Designing a minibinder for phosphoribosyl-ATP pyrophosphatase

The surface this binder covers is mostly helical and rich in glutamate, with a pair of lysines and a nonpolar patch alongside. It belongs to phosphoribosyl-ATP pyrophosphatase from Leifsonia xyli subsp. xyli. Every structure and binding outcome here is predicted by computer, and none is measured.

The target sequence: MKTFDDLFAELSEKAATRPEGSGTVRELDAGVHSIGKKIVEEAAEVWMAAEHESDEAFAEEASQLIYHLQVMMLAKGLTLADVYRHL

The starting minibinder, 71 residues long: GEEDEFDDADFDEDNEEYVRRRKKRKAKRMKYLKKYALDKGWPRWFVEFILSLMKEDFSEEELEEYLAELQ

Computed backbone of the complex, before any changes:
């Protein structure tokens, strides 16, 4: 079972190694504005799923939101600690 | 169960069946968002903005196909 920290380590490795065909690398290269649009769109889908769809649909969208948030963290050069110290 | 290294497939176009299923679900959400959210008093600019972001992943042909299937 992959945790938030596990995902971030995986995405950090992809950012560093830049494997061919990586959607994560493409999104990173597209930049903060593009990533921001993905975050906002996914947050709306999380909200819609929570109100009108199954718990499983909500959980799937929540995982997608987490993913895009972590891509933004990498695009900004942030670490887990940069975020966790505010929790 | 083998560990599934489909993170790229989950978040890029390597897994065509997964991408298609996600697009179909998104098209369904666009259909009910246009009508439902306005009835619930969501600001029109916000609904239209979210719709514009959701549509970025579709061609016009894909939108017609997925929305026609949803009736």
């Amino acid at each position: 079972m992959k945790t938030f920290d596990d995902l971030f380590a995986e995405l950090s490795e992809k950012a560093a190694t830049r494997p061919e065909g990586s959607g994560t690398v493409r999104e990173l290269d597209a930049g903060v504005h593009s990533i921001g649009k993905k975050i906002v769109e996914e947050a709306a889908e999380v909200w819609m799923a929570a109100e009108h769809e199954s718990d499983e649909a909500f959980a799937e969208e929540a995982s997608q939101l987490i993913y895009h948030l972590q891509v933004m963290m990498l695009a900004k050069g942030l670490t887990l600690a940069d975020v966790y110290r505010h929790l | 169960g083998e560990e599934d290294e489909f993170d790229d497939a989950d978040f890029d176009e390597d897994n065509e069946e997964y991408v298609r299923r996600r697009k179909k679900r998104k098209a369904k959400r666009m259909k009910y968002l246009k009508k439902y959210a306005l009835d619930k008093g969501w600001p029109r600019w916000f609904v239209e903005f979210i719709l514009s972001l959701m549509k970025e992943d579709f061609s016009e042909e894909e939108l017609e196909e997925y929305l026609a299937e949803l009736q």

Each mutant is made from, and compared with, the best design so far, called the incumbent. All edits are to the binder.

What do F11T and R29K do together? Loop residue F11 rests on target Y67, while R29 in helix 1 lies against target M48 and forms salt bridges with E45, E53 and E61. Predicted binding is about the same, so the start remains the incumbent. The pose shifts, and T11 meets target E10 and K14. K29 loses the packing but keeps the bridges, suggesting that positive charge does much of the work here.

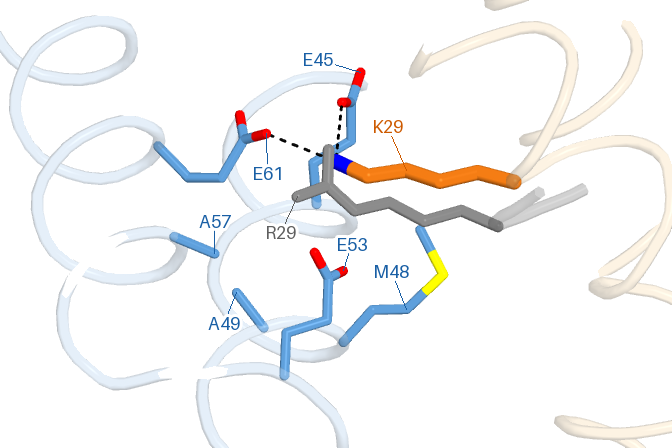
R29K beside target E45, M48, E53 and E61, with the old side chain gray, the new one orange and target residues blue. Each close-up shows one of several predicted models, with close polar atoms joined by dashes; the text follows the consensus of the predictions, so the two can differ.

How does a mutant with D8E, K26R and E56Q fare? Loop residue D8 has no regular partner, K26 in helix 1 pairs with target E41, and E56 in helix 2 pairs with target K37. The prediction is roughly a tie, and the edits are dropped. R26 bridges target E41 and E45 but nears the like-charged K38, while Q56 only grazes K37. Gains and losses may cancel.

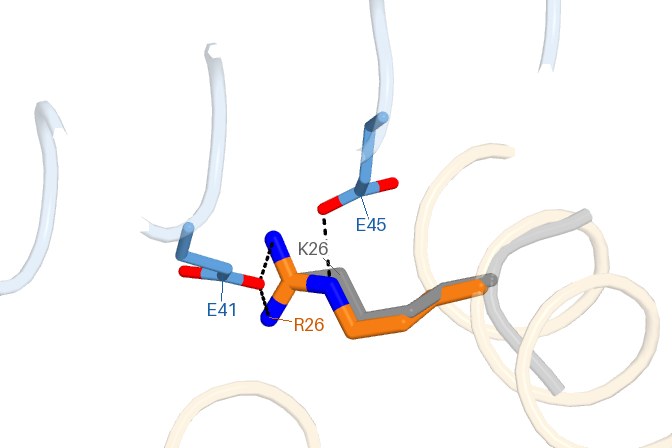
K26R with target E41 and E45.

What follows from D57E alone? D57, in helix 2, forms a salt bridge with target K38. The edit is computed to be about neutral and is not kept. E57 makes the same bridge, so the position seems to accept either length of acid.

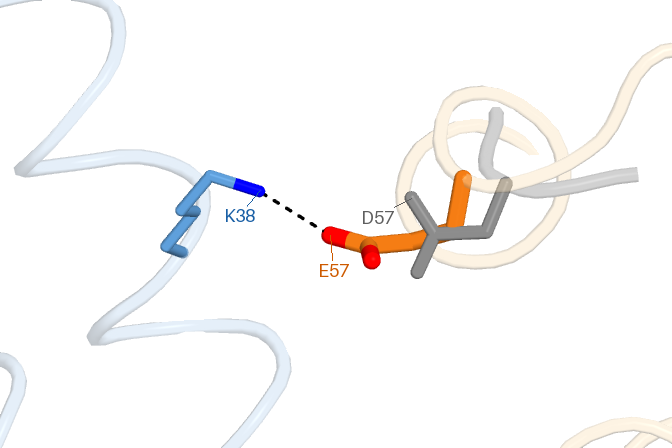
D57E next to target K38.

What about D7H, R22K and Y36N? Loop residue D7 pairs with target K2, close to E10. In helix 1, R22 bridges target E42, E60 and E61 and leans on Q64, while Y36 sits against target H52. This mutant is about as likely to bind, by the model, and the incumbent stays. H7 and N36 find no lasting partners, and K22 only hydrogen bonds to target Q64. In the shifted pose, binder F6 settles on target K2, L7 and S63, which may offset the losses.

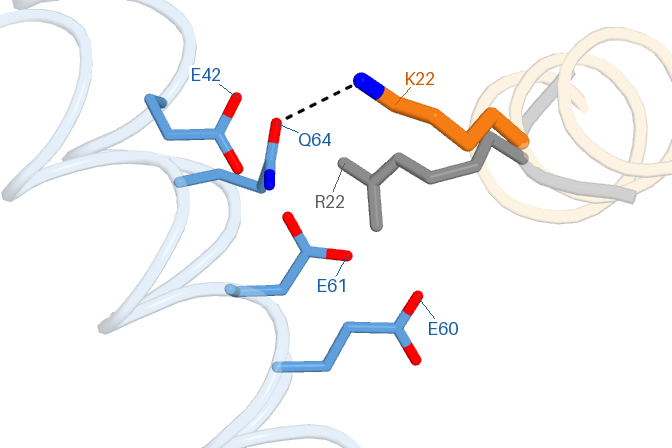
R22K among target E42, E60, E61 and Q64.

Where do D14N and Y32R, both in helix 1, lead? D14 brushes target G21, and Y32 lies on target H52 while hydrogen bonding to E53. The mutant is expected to be a far weaker binder and is discarded. It cannot be placed reliably on the target, so its contacts are unknown. Losing the tyrosine's ring and hydroxyl is a plausible cause, though neither edit is tested alone.

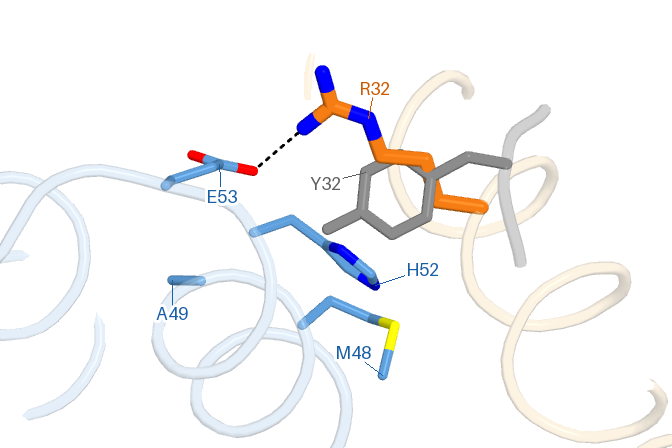
Y32R with target M48, A49, H52 and E53.

What is the effect of F11E, R25L and K35E? F11 rests on target Y67; in helix 1, R25 pairs with target E53 and K35 has no consistent contact. The mutant comes out ahead in the prediction and becomes the incumbent. Neither new glutamate engages the target, and L25 merely skims E53 and E61. The binder shifts, however, so that its R21 bridges target E60 and its Y36 hydrogen bonds to target E51. That reseating may explain the gain, which cannot be assigned to one edit.

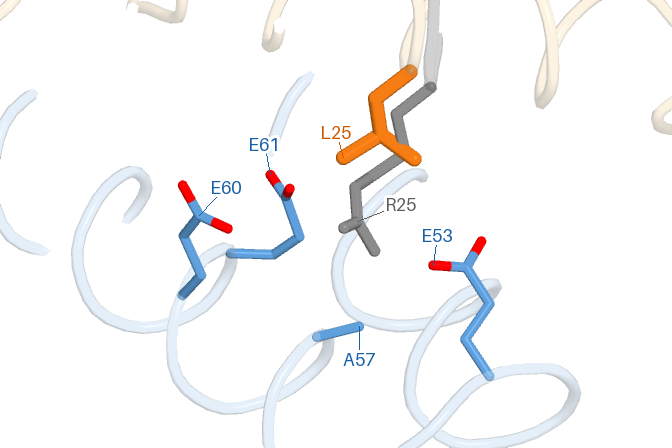
R25L near target E53, A57, E60 and E61.

How do the loop edits F6V and W42M compare with the incumbent? F6 lightly touches target K2, E10 and K14, and W42 lies against target W47. The pair is predicted to diminish binding and is set aside. V6 contacts target L7 and S63, and M42 still meets W47, but the pose moves and binder Y36 leaves target H52. Methionine may be a poor substitute for the broad tryptophan ring, although V6 could also be responsible.

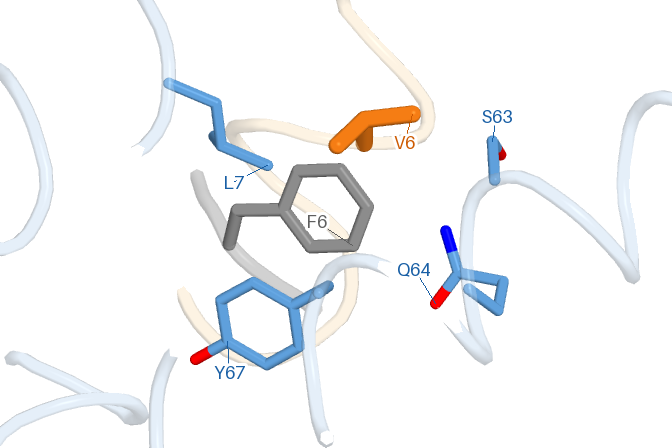
F6V with target L7, S63, Q64 and Y67, the old binder overlaid on the new pose.

What happens with R21N and Y36T in helix 1? R21 bridges target E60, while Y36 covers target M48, E51 and H52 and hydrogen bonds to E51. The combination is computed to be unfavorable, so the incumbent stands. Neither shorter side chain holds a contact, and helix 2 also loses its bridges to target K37 and K38. Lost reach is a likely reason, but the earlier tie involving Y36N cautions against blaming position 36 alone.

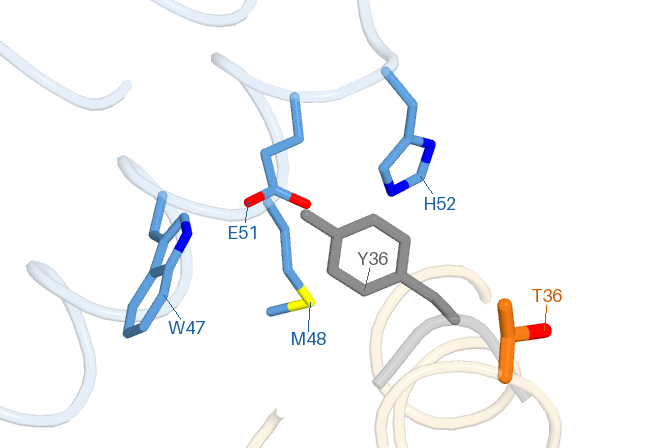
Y36T beside target W47, M48, E51 and H52.

What does E11Y do by itself? E11 sits in a loop without a settled target partner. This mutant is expected to be a slightly stronger binder and takes over as the incumbent. The pose adjusts and Y11 rests on target Y67, as the original phenylalanine did. The ring probably adds a little packing, a modest role that fits the earlier tolerance of threonine and glutamate here.

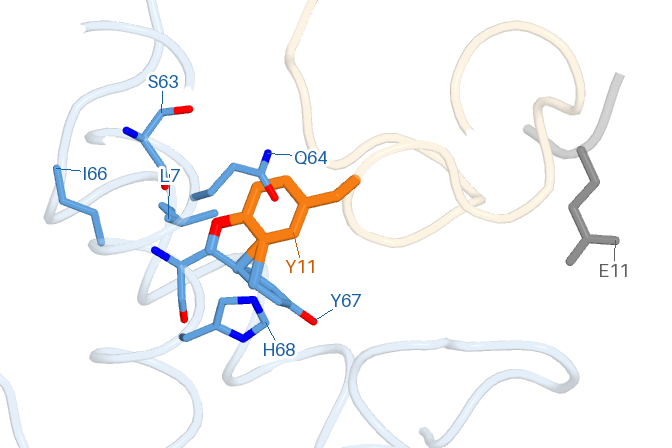
E11Y near target S63, Q64, Y67 and H68, with the old binder superimposed on the new pose.

How do D14N and D57R play out? D14 now has no stable contact, and D57 pairs with target K38 while lying near the like-charged E41. The mutant comes out behind in the prediction and is not carried forward. N14 stays unengaged, and R57 bridges target E41 but presses against K38. As the pose shifts, binder Y32 loses its hydrogen bond to target E53, and binder Y36 leaves target H52. The charge reversal may unsettle the fit, though D14N also appears in an earlier losing mutant and could contribute.

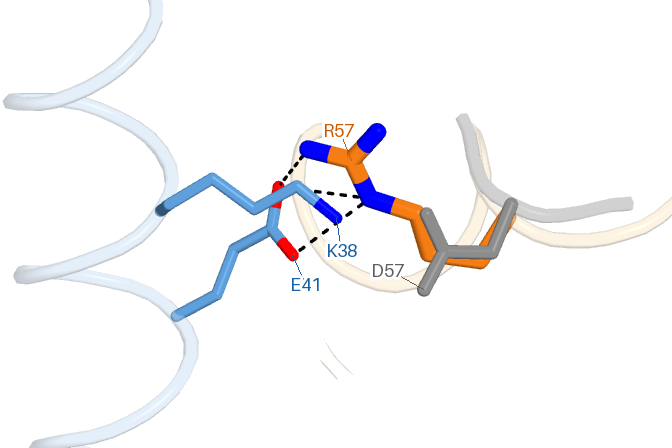
D57R with target K38 and E41.

What comes of R21L and R22Y? Both arginines bridge target E60, and R22 also reaches E42, E61 and Q64. By the model, this mutant is less likely to bind, and it is dropped. L21 has no steady partner, and Y22 scarcely reaches target E45. Removing both charges probably leaves the acidic cluster poorly matched, whereas the earlier R22K mutant kept both positions positive.

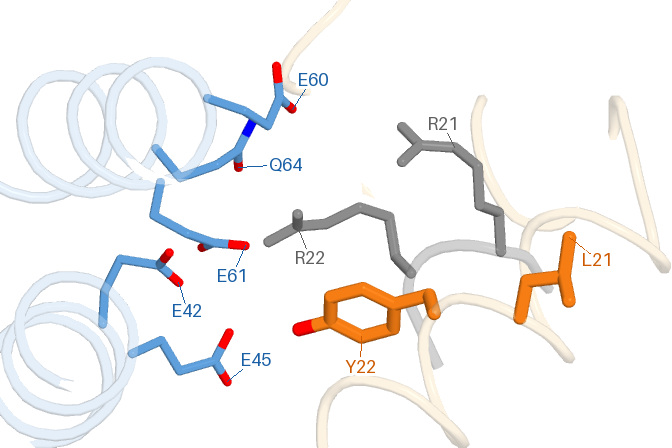
R22Y and R21L with target E42, E45, E60, E61 and Q64.

What do D12Q and G41K bring? In the incumbent, neither D12 in helix 1 nor G41 in a loop holds a target contact. Together the edits are predicted to boost binding, making this mutant the incumbent. Neither new residue engages the target, and the shifted pose loses a bridge from binder D10 to target K14, so the contacts do not explain the gain. A less negative binder might simply suit this acidic surface.

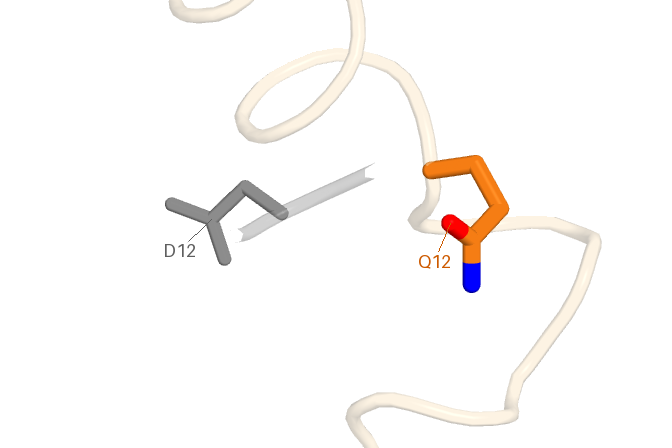
D12Q with the old binder laid over the new pose, and no target residue near enough to draw.

How does helix 1 respond to Y36L and K40E? Y36 lies on target M48 and H52 and hydrogen bonds to E51, which K40 just brushes. The mutant is expected to be a weaker binder, and the incumbent is retained. L36 keeps only target H52, and E40 has no lasting contact. The lost ring and hydrogen bond may matter, as may the added negative charge.

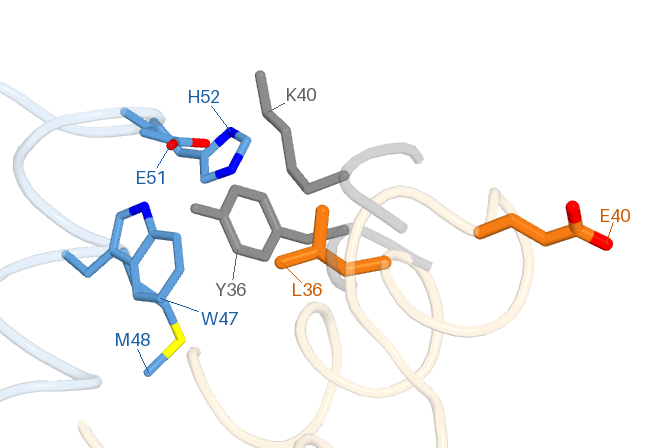
Y36L and K40E beside target W47, M48, E51 and H52.

What does K26Y do alone? K26 pairs with target E41, near the like-charged K38. The edit is computed to be strongly unfavorable and is rejected. Y26 hydrogen bonds to target E42 and E61 and lies on E45, while binder R22, R29 and Y32 each lose some packing. The ring seems to disturb its neighbors as well as removing a charge that the earlier arginine preserved.

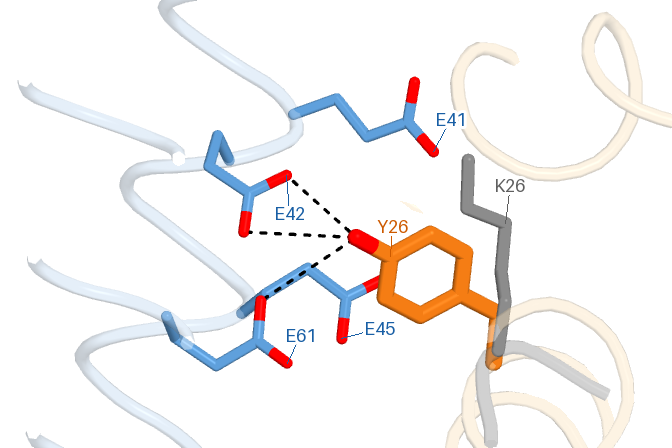
K26Y among target E41, E42, E45 and E61.

The best design overall carries F11Y, D12Q, R25L, K35E and G41K. It comes out far ahead of the start in the prediction, and its interface is modelled with moderate confidence.

Its sequence: GEEDEFDDADYQEDNEEYVRRRKKLKAKRMKYLKEYALDKKWPRWFVEFILSLMKEDFSEEELEEYLAELQ

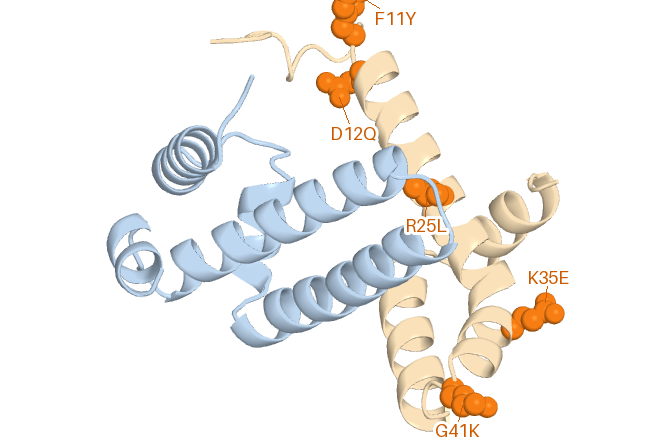
The whole final complex, with the target pale blue, the binder pale orange and side chains that differ from the start as orange spheres.

The predictions favor a binder whose helix 1 presents long, positive side chains to the target's glutamates: R21 and R22 toward target E42, E60 and E61, K26 toward E41, and R29 toward E45, E53 and E61. They also favor tyrosines at binder positions 32 and 36, over target M48 and H52, and probably tryptophan at 42, against target W47. Binder L33, I50, L53 and M54 supply nonpolar packing, though they go untested, and acids at binder 56 and 57 meet target K37 and K38.

By the model, the clearest thing to avoid is tyrosine in place of binder K26. Combined edits also argue, less directly, against replacing Y32, removing the charges at 21 and 22, or reversing the charge at 57. The predicted gains come from edits at the margins of the interface or beyond it, with the central side chains left intact.